# Antibody substitutions against ribosomal protein eS24

An asparagine sits just past the end of a helix in the small ribosomal subunit protein eS24 of Methanosarcina mazei, its polar amide surrounded by alanine, methionine, leucine and proline. This surface and its charged borders formed the site for a series of antibody Fv designs. All structures and changes in binding were computed by a model, not measured.

Target: MDIKIIKDKKNPLLNRRELDFIVKYEGSTPSRNDVRNKLAAMLNAPLELLVIQRIKTEYGMQESKGYAKLYEDADRMKQVEQEYVLKRNAVPGSETEGEEA

Starting Fv: VH: QVQLQQSGPRLVRPSQTLSLTCAISGDSVSNTLNIWSWIRQSPSRGLEWLGRTFTFSNTGNDYAVSVKSRITVNPDTSRNQFTLQLNSVTPEDTALYYCARQSTSIEEKGGPAFGYWGQGTLVTVSS VL: QSALTQPASVSGSPGQSITISCTGTSSDVGFDGYFNWYQQHPDKAPKVLLYEDSKRASGVSSRFSGSKSGNTASLTISGLQAEDQADYHCSSRDNDGRDVFGGGTKLTVL

Binder residues carry HC or LC for the heavy or light chain, numbered sequentially along each; unprefixed residues belong to the target. Each design was made from the best so far, the parent sequence, and compared with it.

At the start, CDR-H2 lay against the helix at D34, N37, K38 and A41. CDR-H3 followed the stretch from that asparagine, N44, to L49. In CDR-L3, LC R93 hydrogen-bonded to the backbone of A41 and M42, while CDR-L1 reached I5, D8 and R17 on the strands.

## HC G60→Y / LC F31→Y / LC D96→K / LC R98→Y

Given these substitutions, the model expected essentially unaltered binding. HC Y60 traded a backbone hydrogen bond to K38 for packing and hydrogen bonding at D34. LC Y31 moved from D8 toward M42 and L43, LC K96 forfeited the salt bridge to K4, and LC Y98 found no lasting partner. Gains may have offset losses, and the parent sequence stayed.

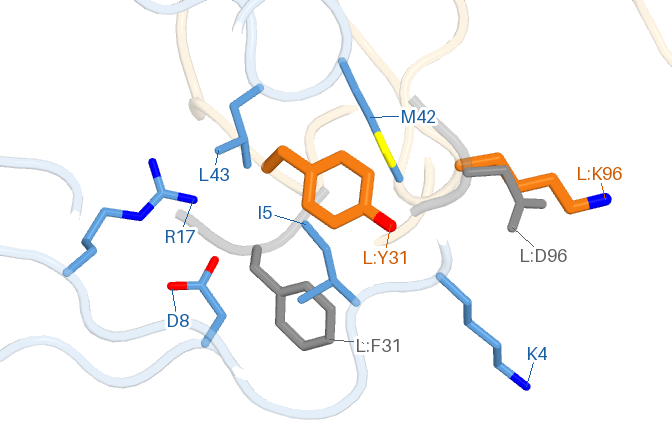
LC F31→Y / LC D96→K near K4, I5, R17 and M42, with old side chains gray, new ones orange and target residues blue. Each close-up shows one of several predicted models, with close polar atoms joined by dashes; some don't hold up in repeat predictions, and the text doesn't count them.

## HC F56→T / HC S57→K / HC I106→L / LC R93→F

This set left an about equally good predicted binder, in a different pose. HC T56 met Q79 and Q82, HC L106 lay against K9, N11 and E18, and LC F93 rested on P12 and L13. HC K57 had no consistent contact. The relocation offered no advantage and was not kept.

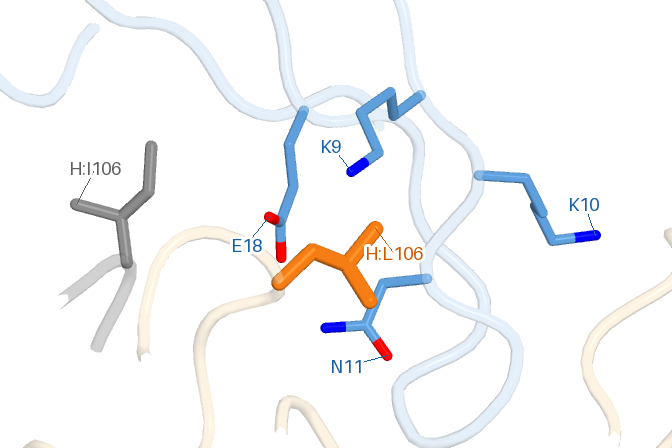
HC I106→L near K9, N11 and E18, with the old binder laid onto the new pose.

## HC L33→F / HC F56→Y / HC G60→R / HC I106→R

Modelled binding showed a large loss relative to the parent sequence. Every substitution enlarged a residue facing the helix or the stretch around L47. Crowding was plausible, but the pose was too uncertain to identify a cause.

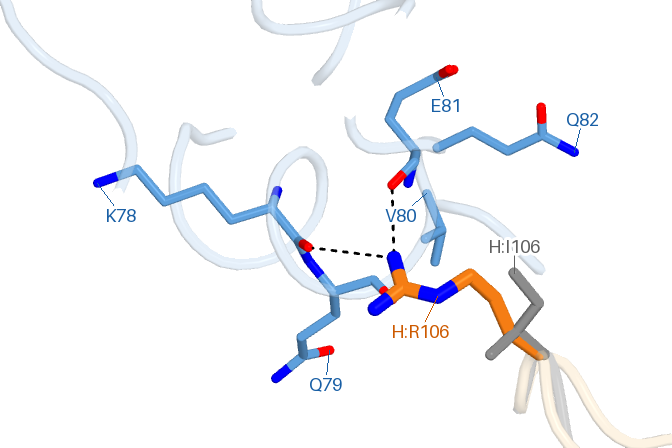
HC I106→R near K78 through Q82, with the old binder laid onto the new pose.

## LC F31→Y / LC D32→Y

Checked in silico, this CDR-L1 pair looked like a downgrade. LC Y32 took over its neighbor's packing against I5 and D8 and backbone hydrogen bond to R17, leaving LC Y31 nearly idle. The loop thus seemed to gain little, while the heavy chain rearranged and HC L33 lost L47.

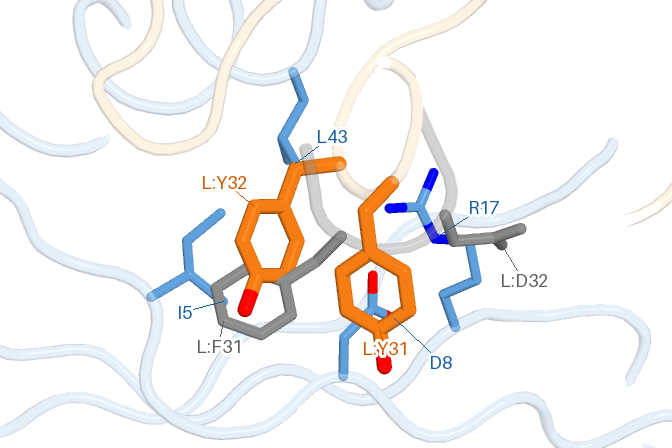
LC F31→Y / LC D32→Y near I5, D8, R17 and L43, with the old binder laid onto the new pose.

## HC F56→S / HC S57→R / HC T104→W / LC R93→L

These changes seemed to hurt predicted binding badly, and no reliable pose emerged. HC T104 had fitted against A40 and L47, sharing a backbone hydrogen bond with the latter. So close an approach might leave little room for tryptophan, although the other substitutions also altered contact residues.

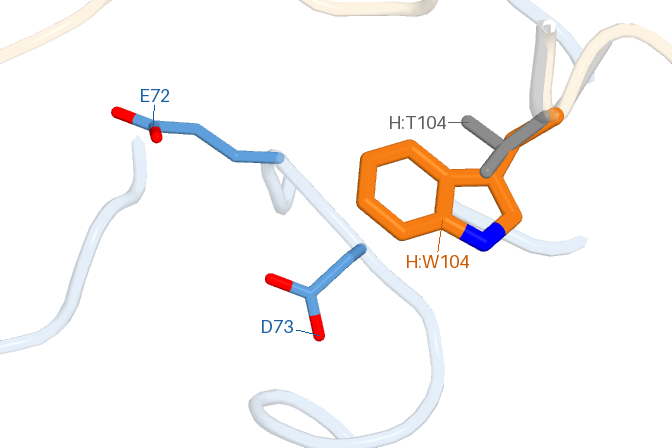
HC T104→W near E72 and D73, with the old binder laid onto the new pose.

## HC F56→S / HC G60→Y / HC T104→F / LC R93→L

With this combination, the model expected greatly diminished binding and could not place the antibody with confidence. Serine removed the ring that had covered D34, N37 and K38, leucine could not supply arginine's hydrogen bonds, and HC position 104 was again aromatic. Any of these could have contributed.

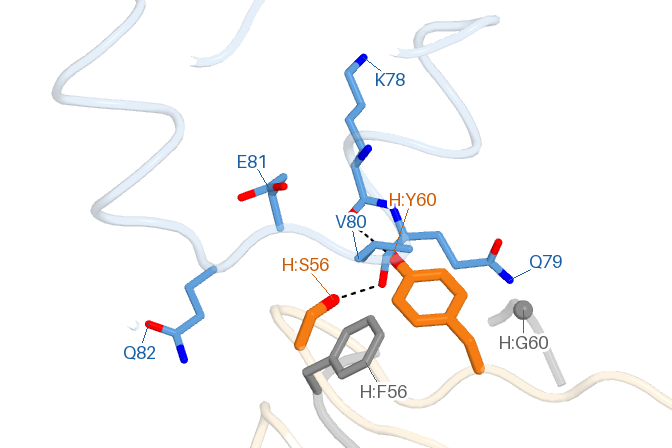
HC F56→S / HC G60→Y near K78 through Q82, with the old binder laid onto the new pose.

## HC F56→N / HC T104→I / LC D32→W / LC R93→I

These substitutions left predicted affinity about level, and the parent sequence remained. HC I104 kept the backbone bond to L47 and added packing at N37 and A41. HC N56 hydrogen-bonded to D34, and LC W32 spread across I5 through D8. LC I93 exchanged hydrogen bonds for nonpolar contact with M42 and L43, so the arginine was replaceable in this setting.

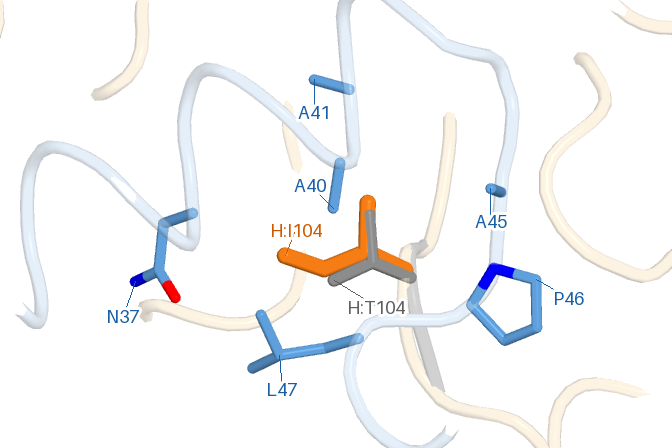
HC T104→I near N37, A40, A41 and L47.

## HC G60→Y / HC I106→R / LC D32→Y / LC R98→Y

The computed result was a slight gain in binding, and this design became the parent sequence. HC R106 retained isoleucine's packing along P46, E48 and L49 and added a salt bridge to E48, a dual role suited to arginine's long stem and charged tip. HC Y60 hydrogen-bonded to D34, and LC Y32 covered I5 and L43. LC Y98 made no steady contact, and LC D96 lost its bridge to K4. No single substitution could be credited.

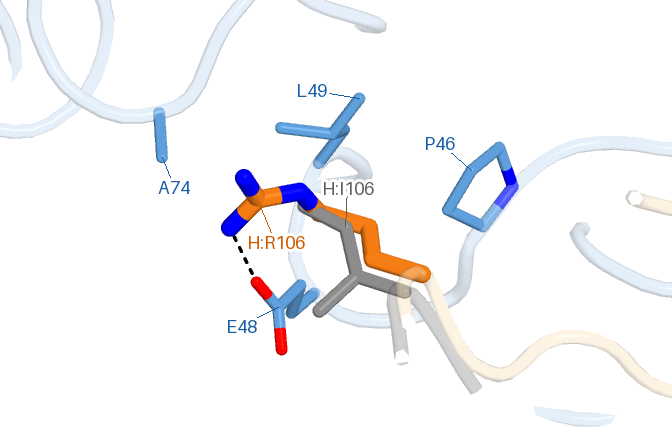
HC I106→R near P46, E48 and L49.

## HC L33→Y / HC T104→W / LC Y32→W / LC R93→V

In silico, this set looked like a severe downgrade, without a trustworthy pose. HC L33 and HC T104 had both leaned on L47, so enlarging them may have crowded it. Valine also removed the hydrogen-bond donors facing A41 and M42.

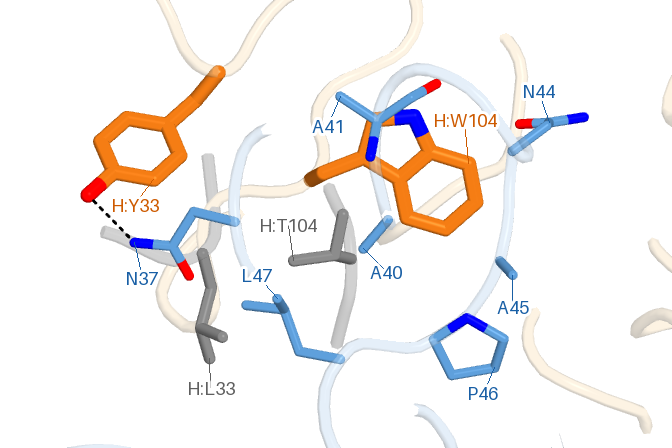
HC L33→Y / HC T104→W near A40, A41, N44 and L47.

## LC F31→Y / LC D96→K

This pair seemed to hurt predicted binding slightly. Both original residues had only grazed the target. LC Y31 gained a hydrogen bond to the D8 backbone, while LC K96 stayed peripheral. Elsewhere, LC K68 approached the like-charged K10 and HC N58 lost its bond to D34, perhaps outweighing that gain.

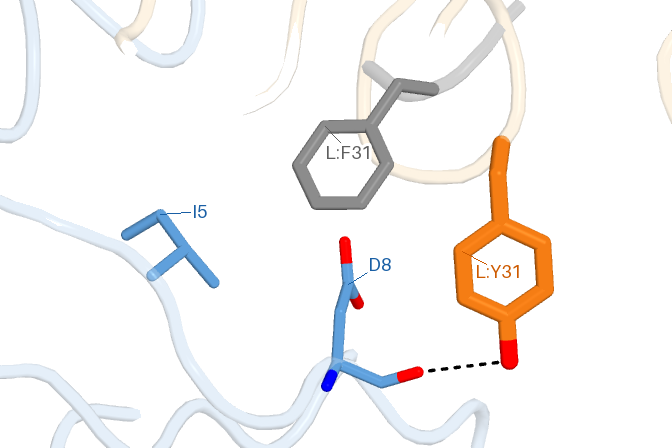
LC F31→Y near I5 and D8.

## HC T104→W / LC R93→L

Given just these substitutions, the model expected sharply diminished binding and settled on no dependable pose. The replaced residues had gripped the helix end at A40 through M42 and the backbone at L47. Changing both sufficed for the loss, though their shares were unresolved.

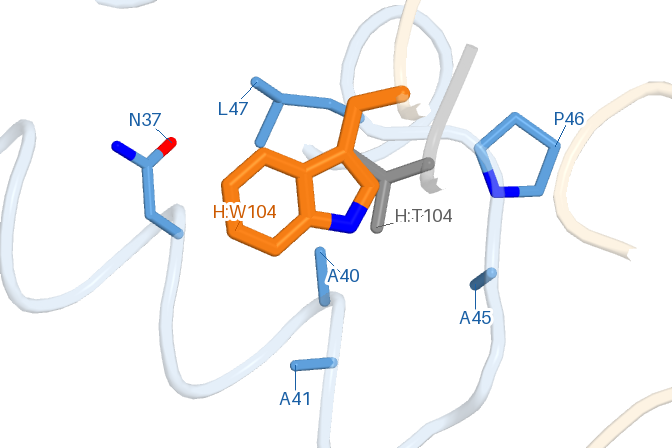
HC T104→W near A40, A41 and L47.

## HC P112→R / LC R93→L

This pair left a much weaker predicted binder. HC P112 and LC R93 had both rested against N44, so the fit around the asparagine may have been disturbed. The pose was too doubtful to show how.

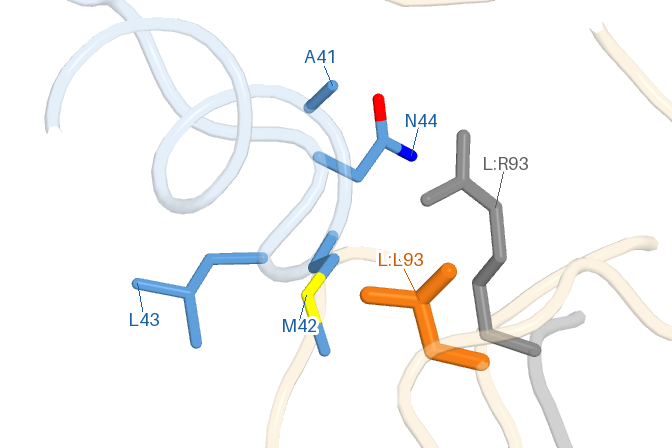
LC R93→L near A41 through N44.

## HC F56→I / HC T104→F / HC R106→P / LC Y32→P

Computed binding fell far below that of the parent sequence, with no secure placement. The prolines removed the charge facing E48 and the ring covering I5 and L43, and may have distorted their loops. An aromatic residue at HC position 104 was again a suspect.

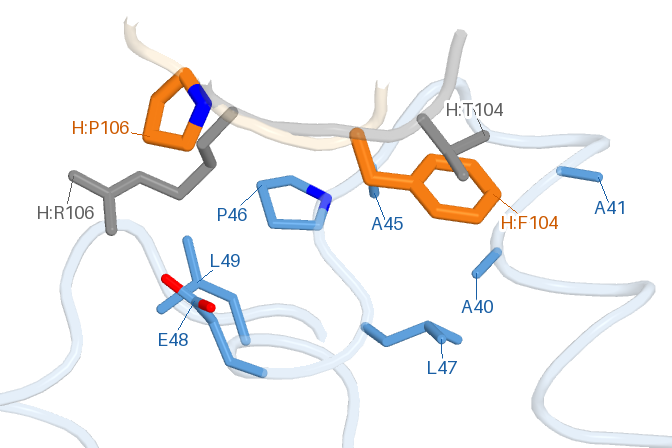
HC T104→F / HC R106→P near A40, A41 and P46 through L49.

## HC T104→W / HC R106→I / LC F31→Y / LC Y34→F

Checked computationally, this design looked like a major downgrade, and its pose was unreliable. LC R93 was intact, isoleucine had served at HC position 106 before, and the altered light-chain positions had scarcely reached the target. Tryptophan facing A40 and A41 was therefore the likeliest cause.

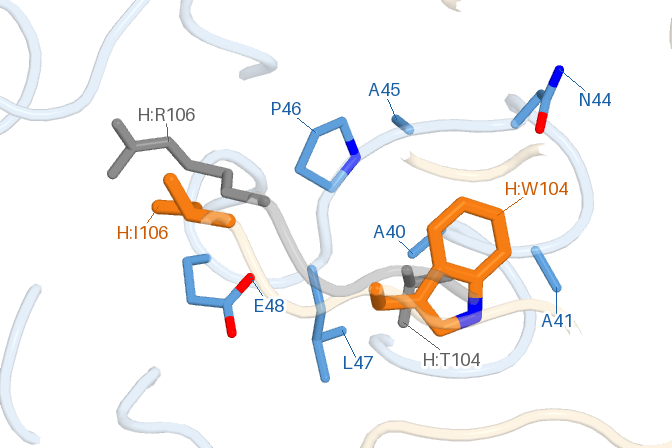
HC T104→W / HC R106→I near A40, A41, L47 and E48.

## HC R106→P / LC R93→Q

These changes seemed to hurt modelled binding. HC P106 touched E48 and V91 but could form no salt bridge. LC Q93 hydrogen-bonded to N44 instead of the A41 and M42 backbone, and CDR-H2 lost hydrogen bonds to D34. The thinner polar network probably contributed.

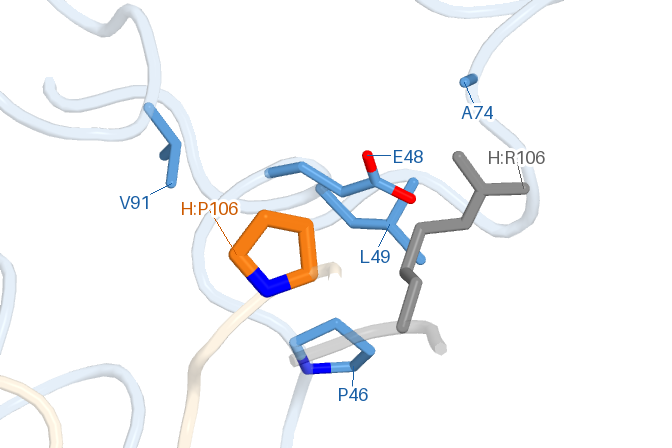
HC R106→P near P46, E48, L49 and V91.

## HC F54→Y / HC F56→L / HC R106→P / LC R93→K

For this set, the model expected much poorer binding and gave no credible pose. Lysine preserved the charge of LC R93 but not its broad hydrogen-bonding group. With the E48 partner and the HC F56 ring also gone, the cause remained open.

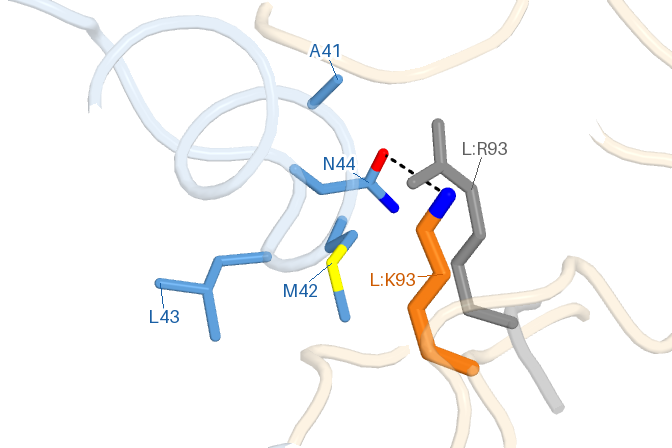
LC R93→K near A41 through N44.

## HC T104→M / HC P112→T

This pair left an about equally good predicted binder and was not adopted. HC M104 preserved threonine's packing and backbone bond to L47, suggesting that a flexible chain fitted where rings might not. HC T112 added a hydrogen bond to the N44 backbone and reached A45 and P46, but HC F54 and HC F56 gave up some helix contacts.

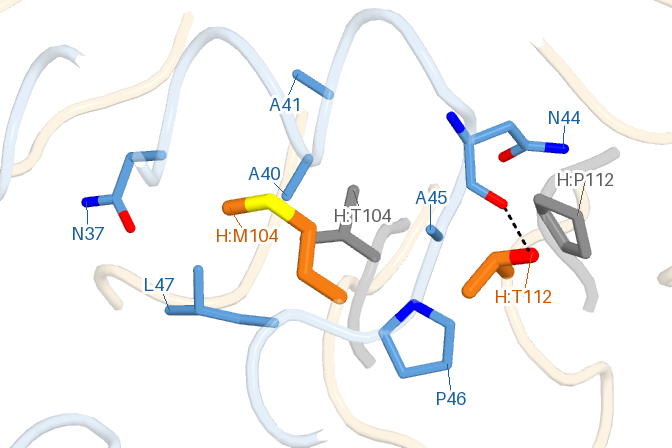
HC T104→M / HC P112→T near A40, A41 and N44 through L47.

## HC F54→Y / HC Q102→T / HC P112→R / LC F31→Y

Predicted binding showed a gain, and this design became the parent sequence. Where proline had met only N44, HC R112 lay along N44, A45 and P46 and hydrogen-bonded to N44 through its own backbone. HC Y54 added K38 to its contact with A41, while HC T102 and LC Y31 made little contact. Broader coverage of loop and helix plausibly helped, casting suspicion on LC R93→L in its earlier pairing with HC P112→R.

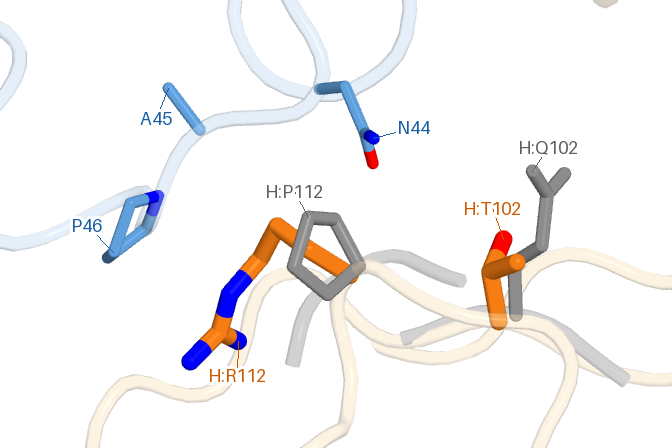
HC Q102→T / HC P112→R near N44, A45 and P46.

## HC N58→K / LC D96→K

In silico, these lysines looked like an upgrade, and both were kept. HC K58 replaced a backbone hydrogen bond to D34 with a salt bridge, and LC K96 packed against K4. The pose shifted, bringing HC F56 onto A40 and A41 and HC S57 to N33. Because LC D96→K had appeared earlier in level or slightly poorer designs, the new charge pair was the likelier contributor, though it was never isolated.

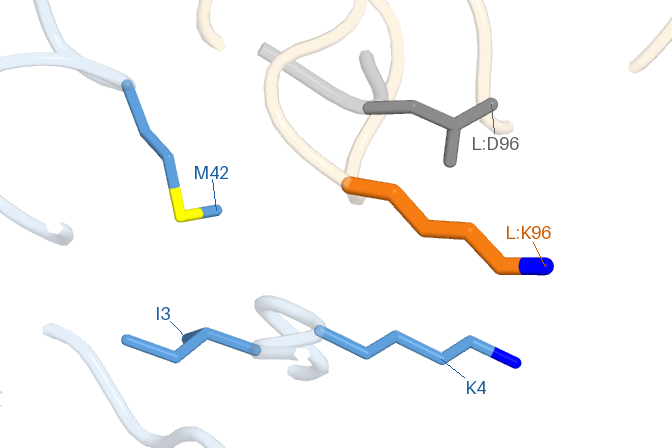
LC D96→K near I3, K4 and M42.

## The resulting antibody

That design was the best overall, with predicted binding far better than at the start. It carried HC F54→Y / HC N58→K / HC G60→Y / HC Q102→T / HC I106→R / HC P112→R / LC F31→Y / LC D32→Y / LC D96→K / LC R98→Y.

Final Fv: VH: QVQLQQSGPRLVRPSQTLSLTCAISGDSVSNTLNIWSWIRQSPSRGLEWLGRTYTFSKTYNDYAVSVKSRITVNPDTSRNQFTLQLNSVTPEDTALYYCARTSTSREEKGGRAFGYWGQGTLVTVSS VL: QSALTQPASVSGSPGQSITISCTGTSSDVGYYGYFNWYQQHPDKAPKVLLYEDSKRASGVSSRFSGSKSGNTASLTISGLQAEDQADYHCSSRDNKGYDVFGGGTKLTVL

In its confidently modelled pose, several roles had changed. HC T104 lay against N44 and A45, and HC T102 hydrogen-bonded to N44. HC R106 had left E48 for the backbone of Y71 and E72, and LC N95 paired its backbone with that of I5.

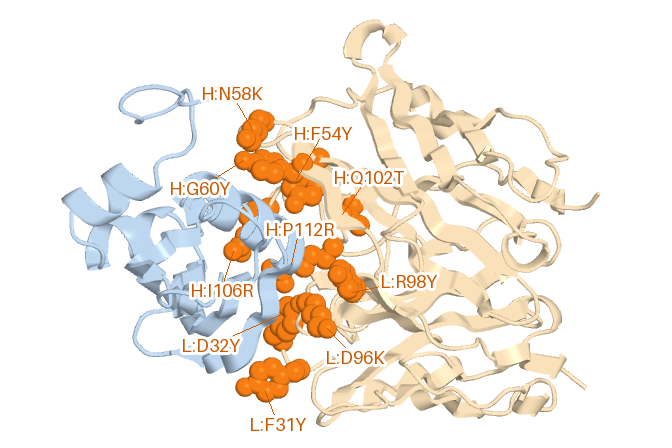
The whole final complex, with the target pale blue, the binder pale orange and side chains that differ from the start as orange spheres.

## What eS24 asked of a binder

Along the helix, the predictions favored aromatic residues at HC positions 54, 56 and 60, bordered by complementary charges: HC K58 for D34 and HC D62 for K38. Around N44 and P46, they favored small polar residues at HC positions 102 and 104 and long arginines at HC positions 106 and 112. LC R93 supplied hydrogen bonds to the end of the helix. These preferences were inferred from grouped substitutions.

The predictions argued most strongly against tryptophan or phenylalanine at HC position 104, where isoleucine and methionine were tolerated. Proline at HC position 106 appeared only in poorer designs, and no design that replaced LC R93 improved on its parent sequence.